# Fitting a minibinder to an acidic, aromatic surface

How do you grip a surface that is both charged and oily? This site on a DUF2750 domain-containing protein mixes aspartates and glutamates with tryptophans and methionines. Carboxylates are costly to pull out of water, while nonpolar side chains favor burial, and a binder has to accommodate both.

The target sequence: MADQVDQLGDDFEENYDIFIEDALATGCVWGLENEEGWALCASNDNDDVDVMPLWSQPEYAKAHCVEEWSSYEPVPISLEELLDDWLPGMHEDVILVGVNWNKDMEGPEVEPLDLLEDVDKYAAEAD

The starting minibinder, 85 residues long: SSRRNLSRQNLMNFLEFRWALRRFFRENGIDIDEVSEEELKEIFEEFVEEVARKRGGLTPAMIEALEAVREEMLEAYRERQAAAQ

The two are predicted to dock like this:
Amino acid sequence: MADQVDQLGDDFEENYDIFIEDALATGCVWGLENEEGWALCASNDNDDVDVMPLWSQPEYAKAHCVEEWSSYEPVPISLEELLDDWLPGMHEDVILVGVNWNKDMEGPEVEPLDLLEDVDKYAAEAD
Amino acid sequence: SSRRNLSRQNLMNFLEFRWALRRFFRENGIDIDEVSEEELKEIFEEFVEEVARKRGGLTPAMIEALEAVREEMLEAYRERQAAAQ
């Protein structure tokens, strides 16, 4: 029986693996959206580059809905839409993916096509 | 603090709907070179109805983004038609 991790810690590689495993198991991922649109952050490495944070469970995303983020809600994006529309589009428009950032907003900023490739790889390894 | 700064939400709305429009054309087998401008406007209205249905309605921010996508689409269409002449 696969255990769901209650909170994301400081092992960013583990959080990345959890993201893909959960997305494949549940068929969706979660962004934060309010009436004005989806949450988007400036990259820590290049403030001219945008990063869209995504989480593998709604509870992981919900933990961030405090203070200036309190108007946001977790909203699902189906895995099909993520792979077919979002990741290719984000690549085209140079938007990185923040993958399963922990409670302190720490985690990797990854290239969308690298994430897409890893999802395909994990799916093939699961049979 | 170490919290990341929110940025450019309206950009993401516009890009999302641009990507969704491309998918809509693909899934419905629409060849933009084979339709008139008036047909294209009607097709866009169908797309907007699908977005509204899928999202449970449209917020003002979504409407603004969809209007921008519509204008971008029509401008690109007109440029393609002019170049094909």

The structures and binding outcomes here are computational predictions, not measurements, so experiments might tell a different story. Each candidate carries one or two replacements and is compared with the baseline, the best design so far.

## The helical face and the N-terminal loop

Problem: What does W19D+K54G do in the binder's first and second helices?

Solution: It scores far below the baseline. Binder Trp19 had rested against target Trp86, Gly89 and Met90 and hydrogen-bonded to Asp93, while binder Lys54 paired with target Glu81. The model cannot place the candidate reliably. Losing either the ring or the charge could be responsible.

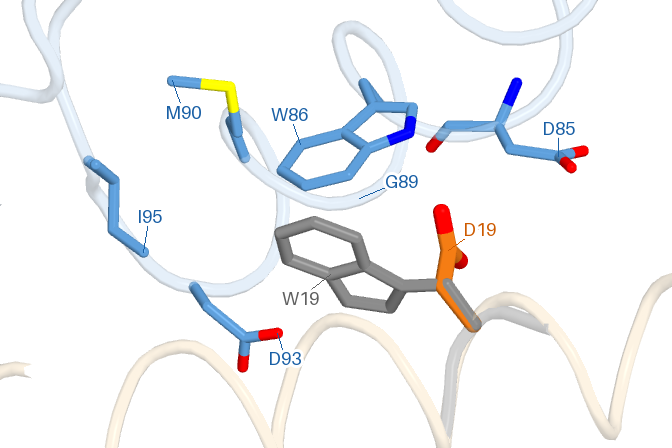
W19D overlaid on the earlier pose near target Trp86, Met90 and Asp93, with the old side chain gray, the new one orange and target residues blue. The close-ups each come from a single predicted structure, whose polar contacts are dashed; the text follows the consensus of the predictions, so the two can differ.

Problem: Does R8K, in the binder's N-terminal loop, make a difference?

Solution: It is predicted to be harmless, but is not adopted. Lysine keeps arginine's salt bridge to target Asp50, suggesting that either positive group serves.

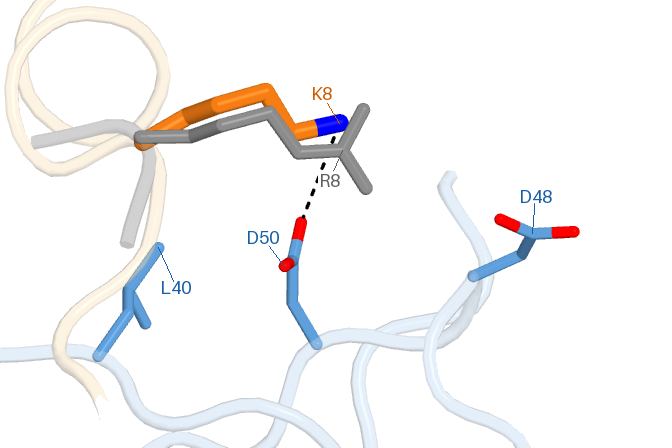
R8K beside target Leu40, Asp48 and Asp50.

Problem: How does R55H fare in the second helix?

Solution: It scores level with the baseline, which stays. Histidine gives up arginine's salt bridge to target Glu33, and binder Arg4 loses several contacts too. The contacts don't explain why this costs so little.

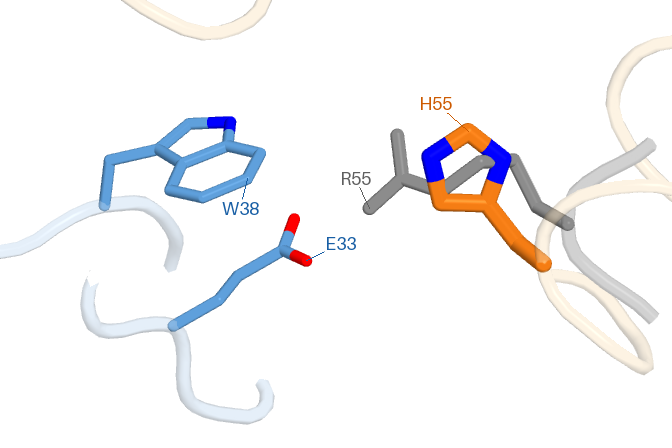
R55H with target Glu33 and Trp38.

Problem: What comes of L6I+S7M in the loop?

Solution: Predicted binding hardly changes, and the pair is set aside. Binder Leu6 had nestled against target Ala39, Trp69 and Tyr72, and binder Ser7 had hydrogen-bonded to target Leu40 and Asp50. Both new residues merely graze the surface, so the loop may have several workable arrangements.

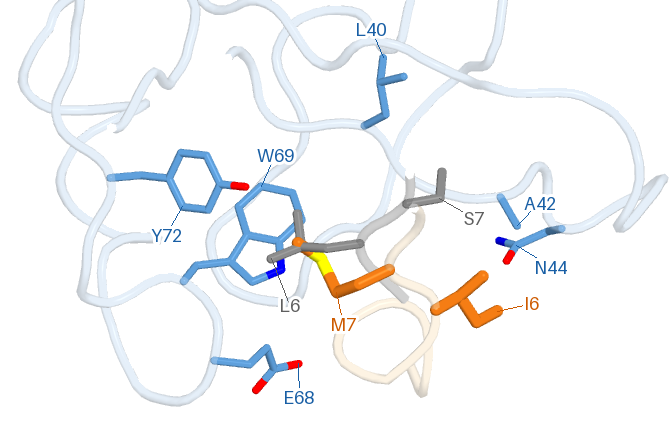
L6I+S7M near target Leu40, Trp69 and Tyr72, with the old binder overlaid on the new pose.

Problem: And N5H, next door?

Solution: The model rates it neutral, so the baseline stands. Binder position 5 trades a backbone hydrogen bond with target Ala42 for packing and a hydrogen bond at Glu68, apparently an even exchange.

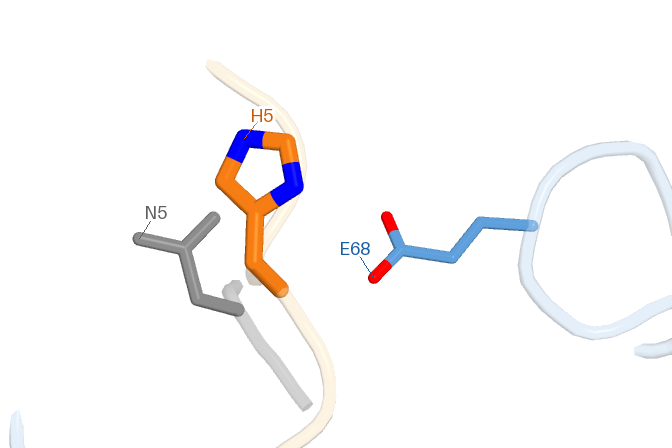
N5H next to target Glu68.

Problem: What happens when Q9Y puts a ring in the loop?

Solution: This candidate scores above the baseline and takes its place. Binder Gln9 had hydrogen-bonded to target Asn34, Tyr72 and the Gly37 backbone, whereas tyrosine finds no lasting partner. Binder Asn13 moves its hydrogen bond from the target's Glu36 backbone to Glu33, but the contacts offer no clear reason for the gain.

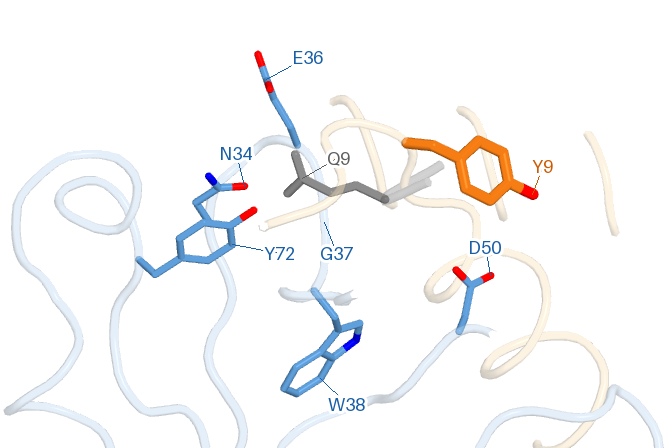
Q9Y among target Asn34, Glu36, Gly37 and Tyr72.

## Around the target's tryptophans

Problem: How does Y9E+E16A, which moves an acid from the first helix to the loop, turn out?

Solution: It is expected to hurt badly. Binder Ala16 still touches target Trp86 but loses glutamate's packing and hydrogen bond with Trp38. Binder Glu9 brushes target Glu36, a like charge, and binder Arg55 loses its salt bridge. Either replacement could be to blame.

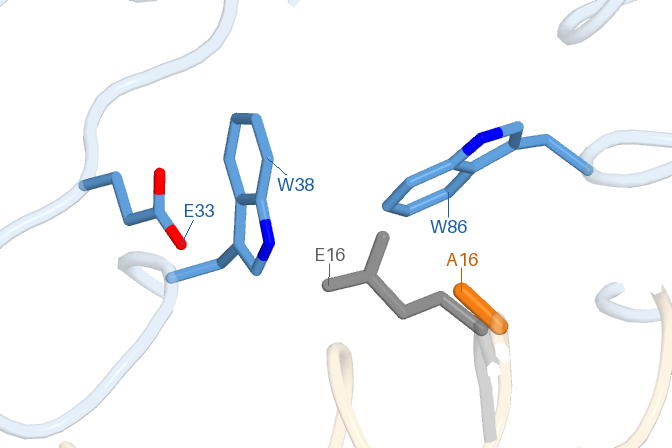
E16A with target Glu33, Trp38 and Trp86.

Problem: What is the effect of M12F in the first helix?

Solution: By the model, this candidate is far less likely to bind. Phenylalanine keeps methionine's contacts with target Trp38, Leu40, Trp86 and Ile95 and adds Met52, while binder Asn13 loses its bond to target Glu33. Perhaps the rigid ring fits this pocket awkwardly, despite touching more of it.

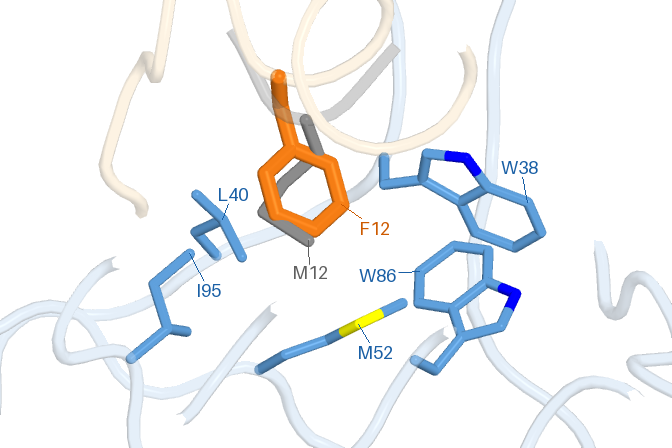
M12F amid target Trp38, Leu40, Met52, Trp86 and Ile95.

Problem: What about E16R+I63R, in the first and third helices?

Solution: The pair is predicted to destabilize the complex severely. Binder Arg16 lies against target Trp86 without a salt bridge, and glutamate's Trp38 contacts are gone. Binder position 63 has no lasting contact before or after. Binder Arg23 and Lys54 lose their bridges to target Glu80 and Glu81, which may contribute.

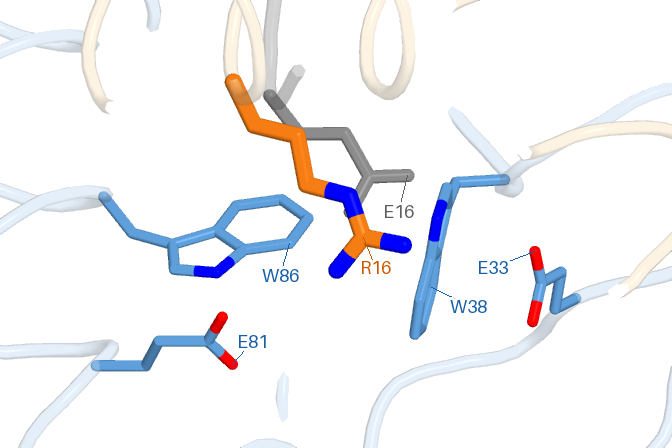
E16R near target Glu33, Trp38, Glu81 and Trp86.

Problem: Back in the loop, how does N5L compare?

Solution: It is predicted to be helpful and joins the baseline. Binder Asn5 had been only skimming target Leu40, Cys41 and Ala42, whereas leucine settles against Ala39, Glu68, Trp69 and Tyr72. A nonpolar side chain plausibly suits those rings better than asparagine or histidine. Binder Arg3 also gains contacts with target Asn44, Trp101 and Met105.

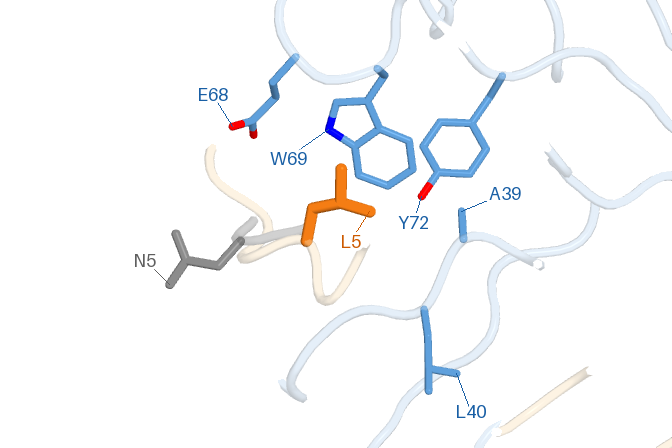
N5L with target Ala39, Glu68, Trp69 and Tyr72.

Problem: With binder Leu5 in place, what does E16R+I63R do?

Solution: Now it scores above the baseline, and both replacements are kept. Where binder Glu16 sat near the like charge of target Glu33, Arg16 forms a salt bridge with target Glu81 and still touches Trp86. Binder Arg63 remains without a partner. The new bridge may explain the gain, though neither replacement is tested alone. Only N5L separates this attempt from the earlier one, so a change elsewhere can reverse a prediction.

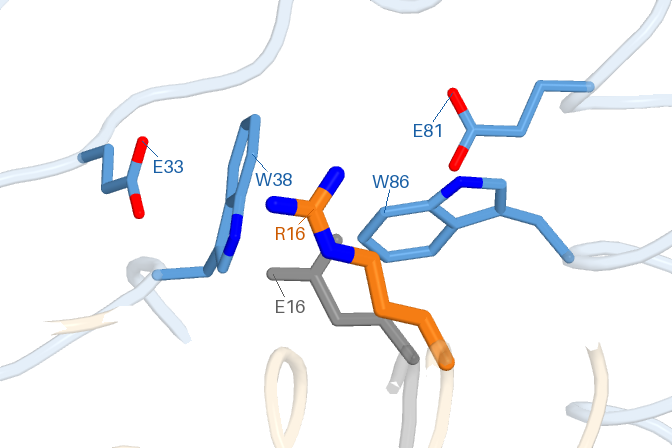
E16R alongside target Glu33, Trp38, Glu81 and Trp86.

Problem: How does the first helix respond to N13M?

Solution: The replacement is predicted to be very harmful. Binder Asn13 had hydrogen-bonded to target Glu33 and Trp38, and with methionine no dependable binding arrangement emerges. The small polar amide probably matters, since methionine cannot reproduce its bonds.

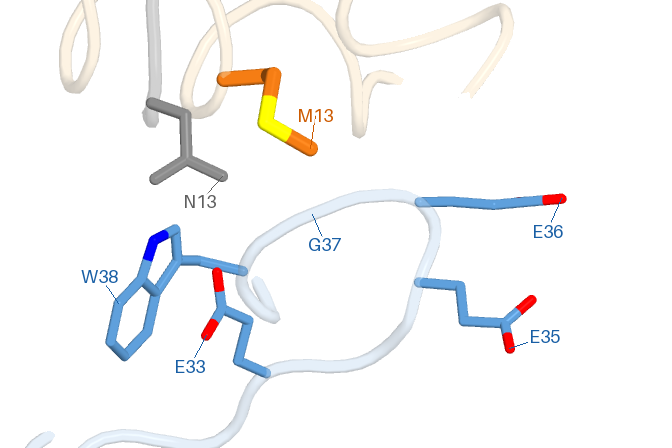
N13M near target Glu33, Glu36 and Trp38.

## Along the loop and into the first helix

Problem: What follows from R3E, a charge reversal near the binder's N-terminus?

Solution: It scores far below the baseline. Binder Arg3 had paired with target Glu109, hydrogen-bonded to the Met105 and Gly107 backbones and leaned on Trp101. The candidate's position on the target is uncertain, but glutamate cannot donate those bonds and would presumably repel Glu109.

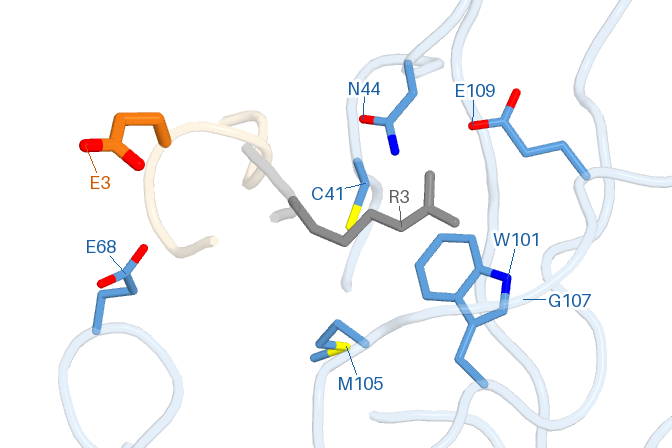
R3E overlaid on the earlier pose near target Trp101, Met105, Gly107 and Glu109.

Problem: Does N10S, close to where the loop meets the helix, matter?

Solution: The model expects it to hurt greatly and finds no convincing placement. Binder Asn10 had a backbone-to-backbone hydrogen bond with target Glu36. Serine could make that too, so this contact leaves the drop unexplained.

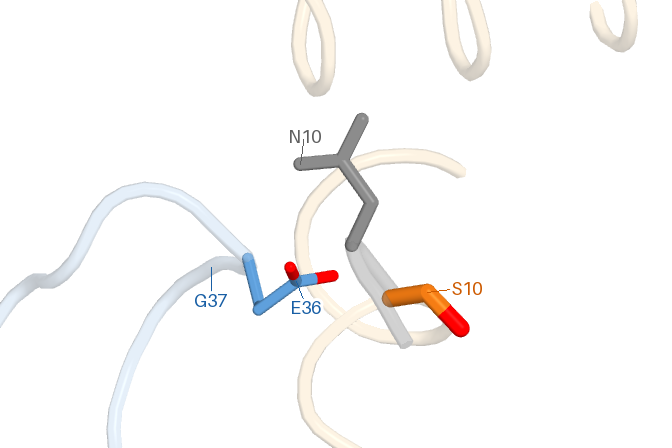
N10S beside target Glu36 and Gly37.

Problem: What does L6V+M12L do across the loop and first helix?

Solution: The pair is predicted to stabilize the complex and is carried forward. Binder Leu6 had by now shifted onto target Leu40, Cys41 and Ala42. Valine keeps that packing and a backbone hydrogen bond to Leu40, but drops a contact with target Asp50. Binder Leu12 occupies methionine's pocket, touching target Met90 instead of Ile95. Either replacement may improve the fit.

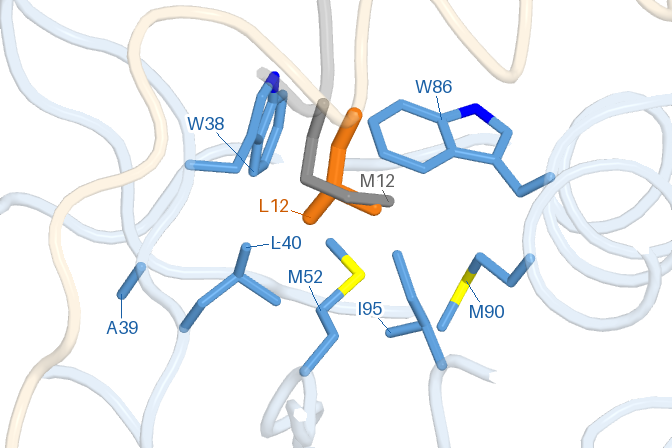
M12L among target Trp38, Leu40, Met52, Trp86 and Met90.

Problem: How does R3E+L15Y fare, pairing the loop's charge reversal with a ring on the first helix?

Solution: Binding becomes far less likely, by the model. Binder Tyr15 keeps leucine's contact with target Asp93 and adds Ile95, but binder Glu3 loses arginine's whole network and only grazes target Glu68. R3E is the likelier cause, given its earlier result alone.

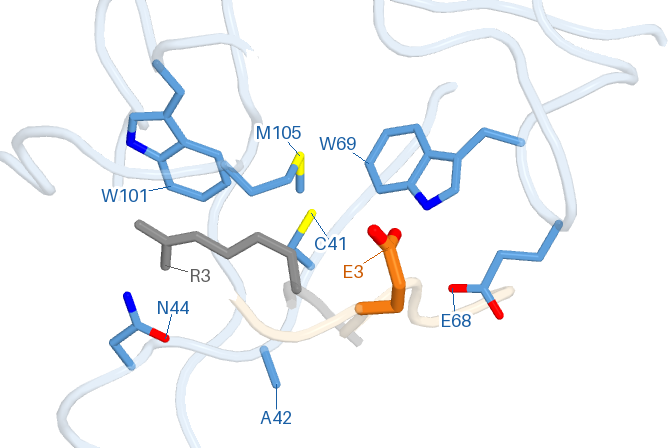
R3E with target Asn44, Glu68, Trp101 and Met105.

## What the whole surface asks of a binder

The best design carries N5L+L6V+Q9Y+M12L+E16R+I63R. It scores far above the start, and the model is confident in its interface.

Its sequence: SSRRLVSRYNLLNFLRFRWALRRFFRENGIDIDEVSEEELKEIFEEFVEEVARKRGGLTPAMREALEAVREEMLEAYRERQAAAQ

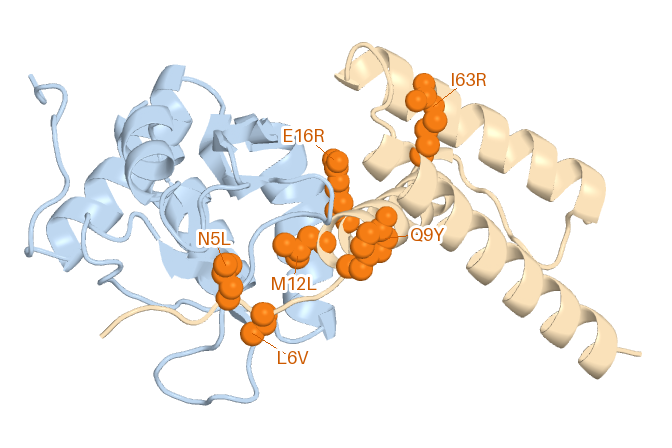
The final complex, with the target pale blue, the binder pale orange and side chains that differ from the start as orange spheres.

The predictions favor positive side chains placed where they can reach the target's acids. Binder Arg3 is the clearest case, combining a salt bridge to target Glu109 with packing and hydrogen bonds. Binder position 8 accepts arginine or lysine opposite target Asp50. Binder Arg18, Arg22 and Arg23 meet target Asp93, Glu92 and Asp85, though none is varied. Arginine at binder position 16, tested together with Arg63, is favored only once Leu5 is present.

For packing, the model prefers aliphatic residues of moderate size: binder Leu5 against target Trp69 and Tyr72 and, as a pair, binder Val6 and Leu12 around target Leu40 and the Trp38/Trp86 pocket. It also favors keeping the binder's hydrogen-bonding Asn13, its Asn10 and probably its Trp19, along with Tyr9, which ends up against target Glu36.

The predictions argue against an acid at binder position 3, phenylalanine at 12, methionine at 13 and serine at 10. Acids at binder positions 9 and 19 are suspect too, although each appears only alongside another replacement.